# Fitting a nanobody to a Clp protease N-terminal domain

How can a binder cover greasy side chains while accommodating the charges and backbone groups beside them? That is the problem at this site on a Clp protease N-terminal domain-containing protein from Actinocrinis sp. Every structure here is modelled, and every outcome comes from comparing models, with nothing measured.

Target sequence: MSASEEARTLRHDYLGTEHFLLALIRDDQSTAGRMLNALGIAPATVRRDIEQAVPAGNVAETSGHLPFAPAAKQVLELTLREAARLNSPYIGSGHVLLGLVREGHGPGARVLSALGVDLARARNAERLVREGDGGQPQA

Starting nanobody: QVQLQESGGGLVQAGGSLRLSCAASGSSITLAQVGWYRQAPGKQRELVAVILIELGVGADSVKGRFTISRDNAKNTVYLQMDSLRPEDTAVYYCNARPEVFSDDSYWGQGTQVTVSS

Structure prediction before any mutation:
């Protein structure tokens, strides 16, 4: 699953924070999916709210790389900072979700904020998932 | 089957530069995440720099000195290391993931970088 696939489905010619969030909600077994579950947030609610906030485009089929919106570039930078803060040996979906929340301005962050997610809650959810209190097998 | 091969390590004086390469072979290399990690003896492996899709960022410990880049035509990711210090001495590994969100990843064998004072 990828953010590019989500952007193409919506007929957009860019990669935005909304597409990152749509990609994250597709796998409820990923770290990000389990964080959203711990926060009480249903994937269908996120998809509905994104589609209401960000209209579908009308761009013809694109191939290759889509340019990043500025907020999406920021999300990726903050993803790296969150992974570093946690001394993570890799970059995973949970760090992307933290980066989305920390970024704060793009459509992805605004949808999460409207659903009651702030950075403190998201970081707490990450800690709970990492510590394994949800019971899903790790690796 | 993806295989990663690091190259470009070696002995260099402090203040010098090296460029590491991570060449991928096997299946498709359209990888959403490629990163460089390093491990000094007795230390934990740490992230040095990563490229997510087309955006490269270095860790704070190497900020401003190391630059990650990719050449998709050669299926290769590079780590340009400038202003090297003795504390940069480590085995450098590349790691690649086919998707940013994937738990599946591939590690290279590592290349030794030694920075003499």

Numbering is sequential along each chain, with no antibody scheme. All swaps are in the binder. Each variant is compared with the baseline, the best design so far, which stays in place unless a replacement is stated.

## Variant 1

Problem: What does changing valine 100 to methionine in CDR3 do?

Solution: Predicted affinity is essentially unchanged. Valine only grazes the target, whereas methionine meets target Leu76 and Val96. However, the pose shifts, trading contacts elsewhere and perhaps cancelling any benefit.

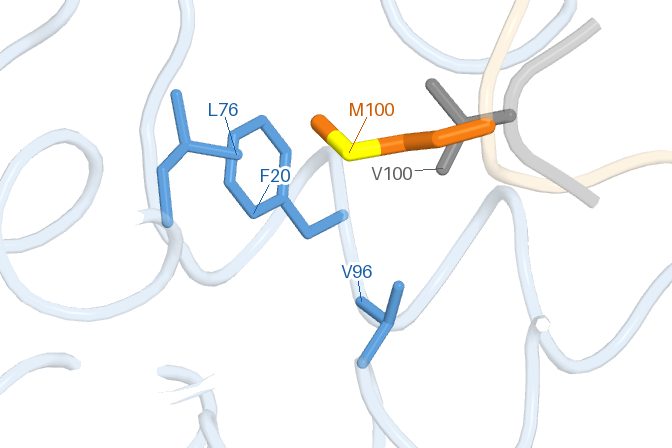
Valine 100 to methionine near target Phe20, Leu76 and Val96, with the old side chain gray, the new orange and the target blue. Each close-up shows one of several predicted models, with close polar atoms joined by dashes; the discussion ignores those that don't recur across predictions.

## Variant 2

Problem: What follows from leucine 52 to glycine, leucine 55 to isoleucine, arginine 97 to glutamine and phenylalanine 101 to arginine?

Solution: A large predicted loss, with no reliable placement of the binder. The original CDR2 leucines cover target Leu76, and binder Phe101 sits against target Ala23, Leu24 and Val96. Removing a side chain and introducing charge at these nonpolar spots plausibly both hurt.

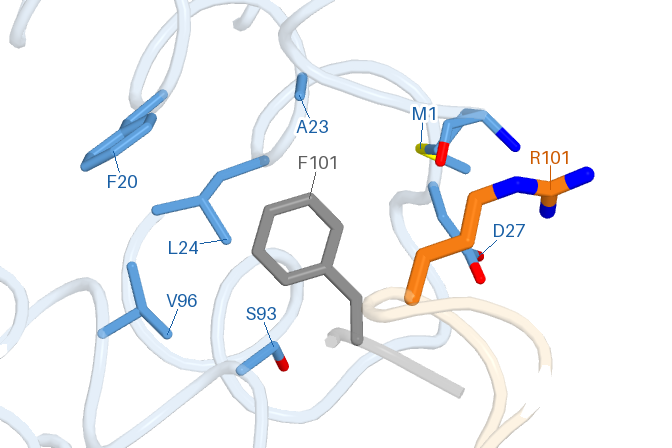
Phenylalanine 101 to arginine, overlaid on the baseline pose near target Phe20, Leu24 and Asp27.

## Variant 3

Problem: How do leucine 52 to serine, leucine 55 to tyrosine, valine 57 to serine and phenylalanine 101 to asparagine fare?

Solution: Predicted affinity is lower, and the pose is uncertain. Small polar groups replace three hydrophobic ones, probably covering target Leu24, Leu76 and Leu80 poorly, though no swap can be singled out.

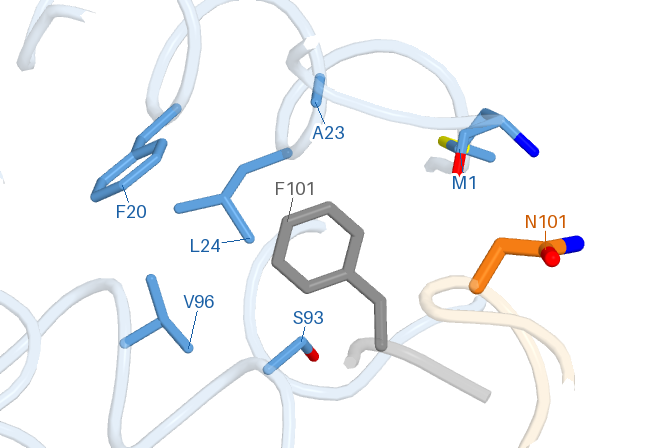
Phenylalanine 101 to asparagine, superimposed on the baseline pose beside target Ala23, Leu24 and Val96.

## Variant 4

Problem: What about phenylalanine 101 to glutamine alone?

Solution: The swap is computed to be unfavorable, and suffices to leave the docking unresolved. An amide seems a poor substitute for the ring against target Ala23, Leu24 and Val96, whose side chains offer no hydrogen bonds.

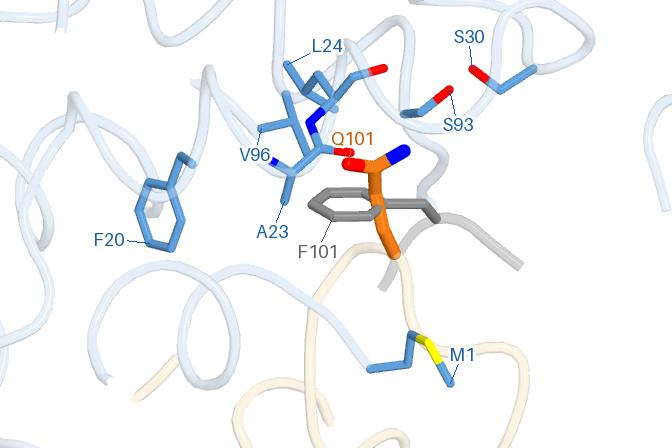
Phenylalanine 101 to glutamine among target Ala23, Leu24 and Val96.

## Variant 5

Problem: What comes of glutamine 33 to leucine, leucine 55 to aspartate, glutamate 99 to tyrosine and phenylalanine 101 to methionine?

Solution: A predicted loss, without a dependable pose. In CDR1, leucine cannot reproduce glutamine's hydrogen bond to the backbone of target Ile91. Aspartate also puts charge where leucine meets target Phe68 and Leu76. Either could contribute.

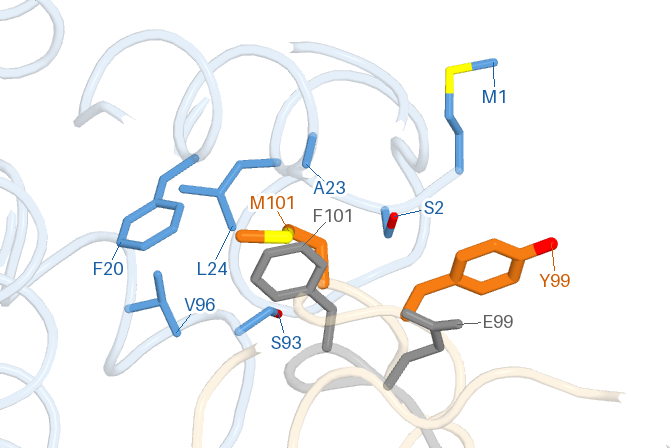
Phenylalanine 101 to methionine and glutamate 99 to tyrosine, near target Met1, Ser2 and Leu24.

## Variant 6

Problem: How does the binder respond to valine 50 to isoleucine, leucine 52 to phenylalanine, isoleucine 53 to asparagine and glutamate 99 to aspartate?

Solution: Predicted affinity is higher, and this becomes the baseline. Binder Ile50 retains target Leu80 and Ile91, Phe52 adds target Phe68 to its Leu76 contact, and Asn53 adds target His65. Where glutamate scarcely reaches, the shorter Asp99 hydrogen-bonds to the side chain and backbone of target Ser2. The credit belongs to the set.

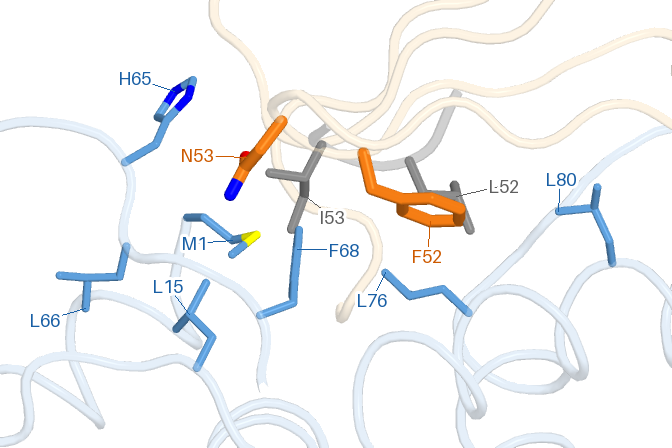
Isoleucine 53 to asparagine and leucine 52 to phenylalanine beside target His65, Phe68 and Leu76.

## Variant 7

Problem: What is the effect of phenylalanine 101 to tyrosine?

Solution: Predicted affinity falls. The ring keeps target Ala3, Ala23 and Leu24 and gains Ser2, but loses Met1, Phe20 and Val96. The added hydroxyl may stop it from settling into this nonpolar patch.

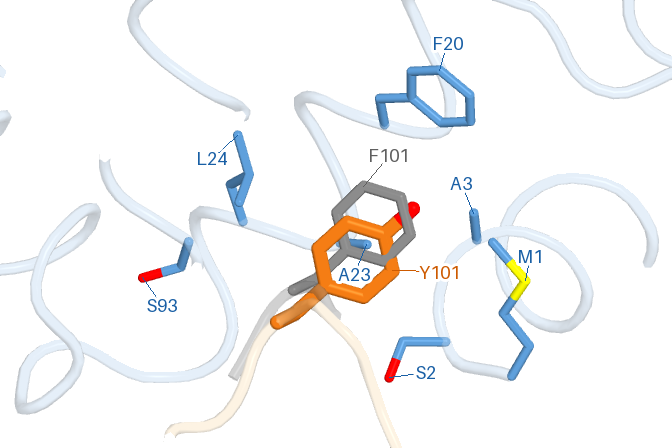
Phenylalanine 101 to tyrosine with target Ser2, Phe20, Ala23 and Leu24.

## Variant 8

Problem: What happens with arginine 97 to isoleucine, valine 100 to histidine, serine 102 to asparagine and aspartate 103 to leucine?

Solution: This is computed to be strongly unfavorable, and no trustworthy pose emerges. Isoleucine cannot supply arginine's hydrogen bond to the target Ile91 backbone, and histidine brings polarity toward target Val96. Their separate effects are unknown.

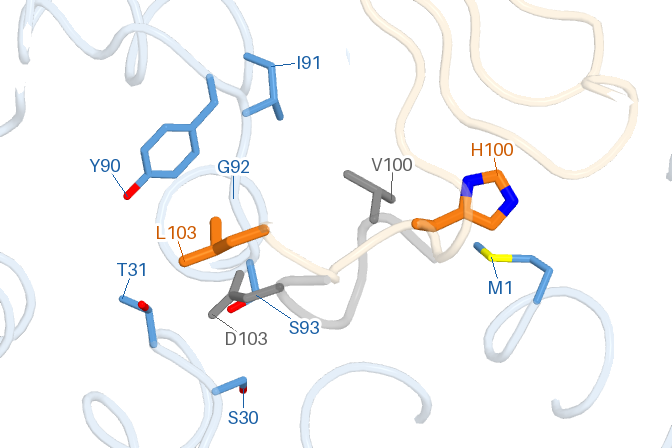
Aspartate 103 to leucine and valine 100 to histidine, near target Met1, Thr31 and Ser93.

## Variant 9

Problem: Where do threonine 30 to asparagine, leucine 55 to methionine, aspartate 99 to lysine and phenylalanine 101 to methionine lead?

Solution: Predicted affinity holds about level. Binder Lys99 exchanges the hydrogen bonds to target Ser2 for a salt bridge with target Glu5, and binder Met55 adds target Glu77. Binder Met101 covers less than the ring but keeps target Phe20, Leu24 and Val96, suggesting that aromaticity is dispensable in this combination.

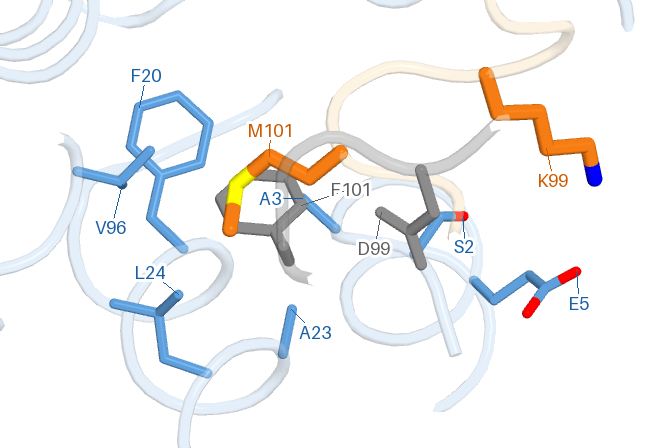
Phenylalanine 101 to methionine and aspartate 99 to lysine, with target Glu5, Phe20 and Leu24.

## Variant 10

Problem: What does phenylalanine 52 to methionine do by itself?

Solution: It brings a predicted loss. Methionine keeps target Leu76 but gives up Phe68, suggesting that the ring earns its place by spanning both.

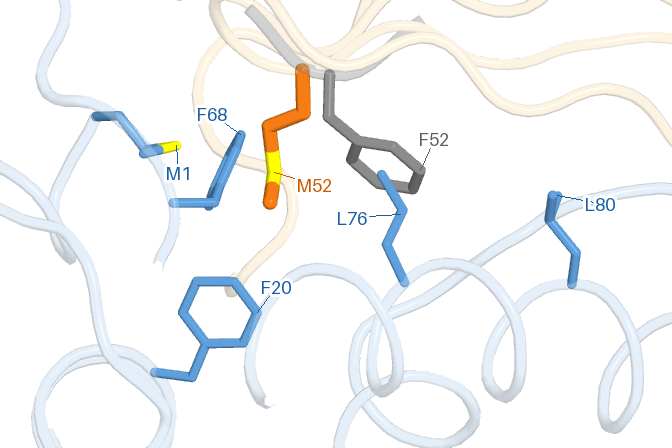
Phenylalanine 52 to methionine near target Phe68, Leu76 and Leu80.

## Variant 11

Problem: How about isoleucine 50 to valine, phenylalanine 52 to methionine, asparagine 53 to glutamine and aspartate 99 to glutamate?

Solution: The combination is computed to be unfavorable. Binder Gln53 gains a hydrogen bond to the target Leu66 backbone, apparently too little compensation: Val50 loses target Leu80, Met52 loses target Phe68, and Glu99 lacks the bonds to target Ser2.

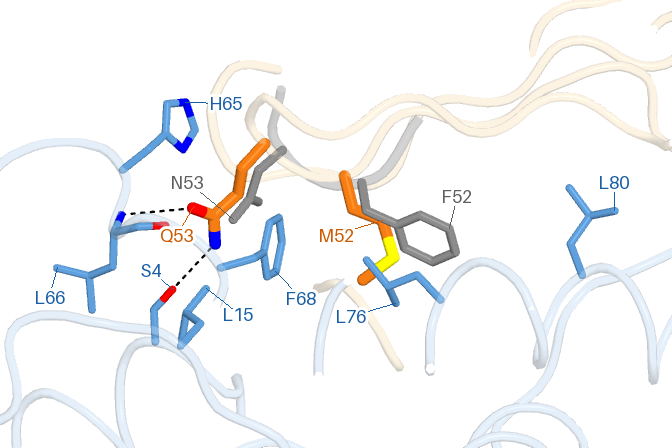
Asparagine 53 to glutamine and phenylalanine 52 to methionine, beside target Leu66, Phe68 and Leu76.

## Variant 12

Problem: What results from phenylalanine 101 to glutamate?

Solution: Predicted affinity is lower. Of the ring's target partners, only Ala23 and Leu24 remain. Stripping water from a carboxylate in such nonpolar surroundings is probably costly.

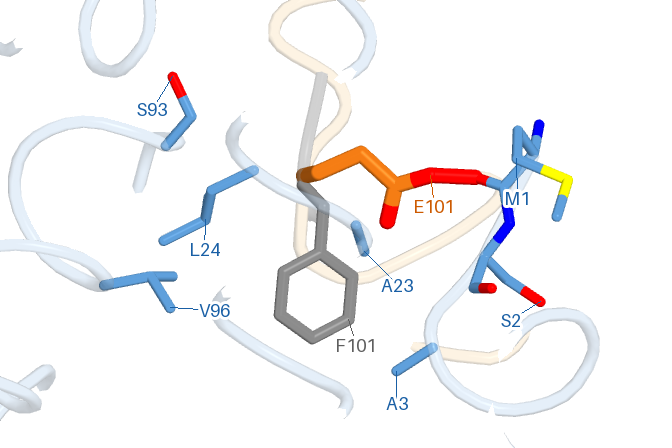
Phenylalanine 101 to glutamate near target Ala23, Leu24 and Val96.

## Variant 13

Problem: What does valine 100 to methionine do on the current baseline?

Solution: It gives a large predicted gain and becomes the baseline. Methionine trades target Val96 for Met1 and Leu76. Binder Arg97 also meets target Gly92, and binder Lys63 no longer lies near the like-charged target Arg81. The same swap is neutral in variant 1, so its value appears to depend on the swaps from variant 6.

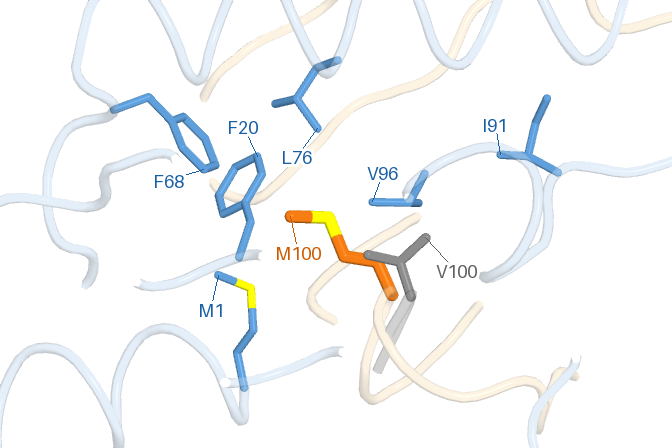
Valine 100 to methionine among target Met1, Leu76 and Val96.

## Variant 14

Problem: How do asparagine 53 to isoleucine, glutamate 54 to tyrosine, arginine 97 to proline and serine 102 to proline perform?

Solution: Predicted affinity is much lower. Binder Ile53 keeps the same neighbors, while Tyr54 moves its hydrogen bond from target His65 to the Phe68 backbone. Binder Pro97 forfeits target Ile91 and Gly92, and Phe52 loses target Phe68. Two prolines may also distort CDR3.

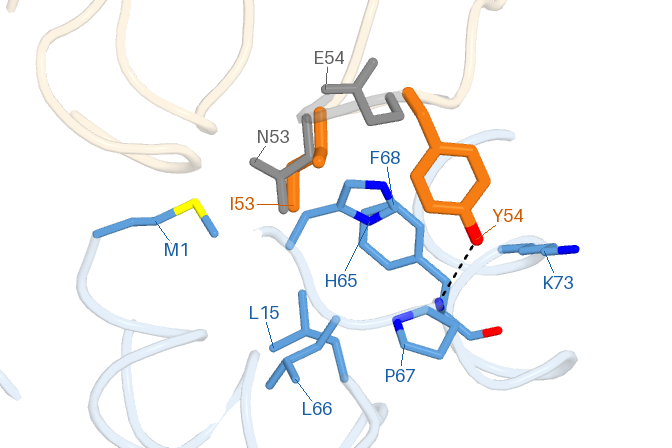
Asparagine 53 to isoleucine and glutamate 54 to tyrosine near target His65 and Phe68.

## Variant 15

Problem: What follows from phenylalanine 52 to isoleucine, valine 57 to tyrosine, arginine 97 to tyrosine and aspartate 99 to serine?

Solution: The predicted loss is large, although binder Tyr97 preserves the bond to target Ile91 and Tyr57 adds target Glu77. Binder Ile52 loses target Phe68 and Leu80, Ser99 drops the bonds to target Ser2, and Met100 leaves target Met1. These losses probably add up.

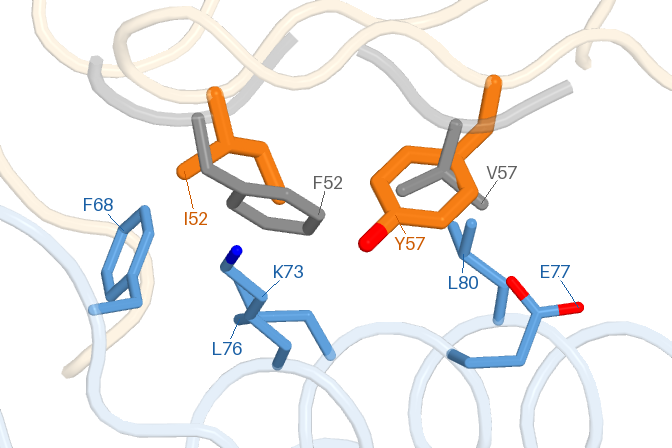
Phenylalanine 52 to isoleucine and valine 57 to tyrosine beside target Phe68, Glu77 and Leu80.

## Variant 16

Problem: What is the effect of valine 57 to leucine?

Solution: The swap is computed to be favorable and is kept. Valine meets only target Leu80, while leucine also reaches Leu76 and Glu77, and binder Leu55 regains target Leu76. The extra carbon seems to improve coverage of this helix.

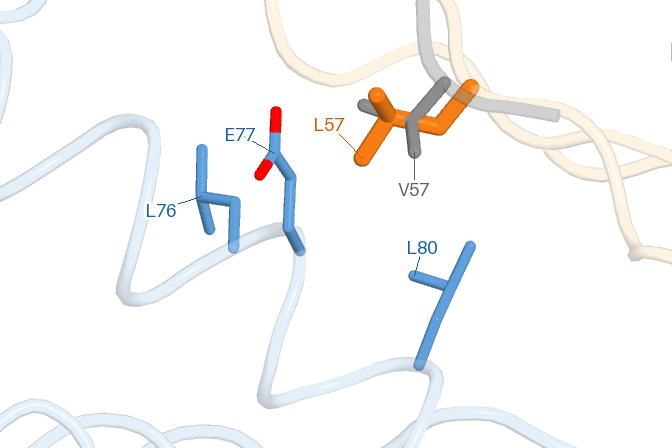
Valine 57 to leucine against target Leu76, Glu77 and Leu80.

## What this target wants

Variant 16 is the best overall, with a confidently modelled interface and much higher predicted affinity than the start. It carries Ile50, Phe52, Asn53, Leu57, Asp99 and Met100.

Final sequence: QVQLQESGGGLVQAGGSLRLSCAASGSSITLAQVGWYRQAPGKQRELVAIIFNELGLGADSVKGRFTISRDNAKNTVYLQMDSLRPEDTAVYYCNARPDMFSDDSYWGQGTQVTVSS

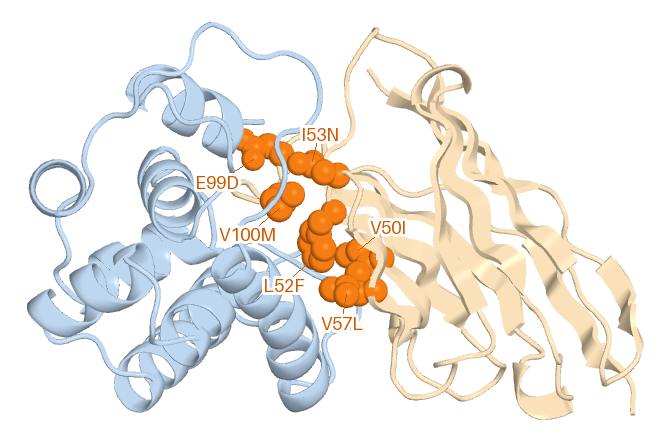
The final complex, with the target pale blue, the binder pale orange and the changed side chains as orange spheres.

The predictions favor hydrophobic coverage of two target patches. Across target Phe68, Leu76 and Leu80, CDR2 does best with a ring at 52 and aliphatic side chains at 50, 55 and 57. Against target Phe20, Ala23, Leu24 and Val96, binder position 101 favors phenylalanine, with methionine tolerated in one combination. Methionine at 100 helps in the later background, although the final model shows no firm target contact for it.

Around these patches, the favored design keeps polar partners, none tested alone. Binder Gln33, Tyr37 and Arg97 hydrogen-bond to the target Ile91 backbone, Glu54 to target His65, Asp99 to target Ser2, and Asp103 to target Thr31 and Ser93.

The predictions argue against polar or charged groups at 101, even tyrosine's hydroxyl, and against giving up the ring at 52. They also suggest caution with CDR3 prolines and with removing several hydrophobic contacts at once.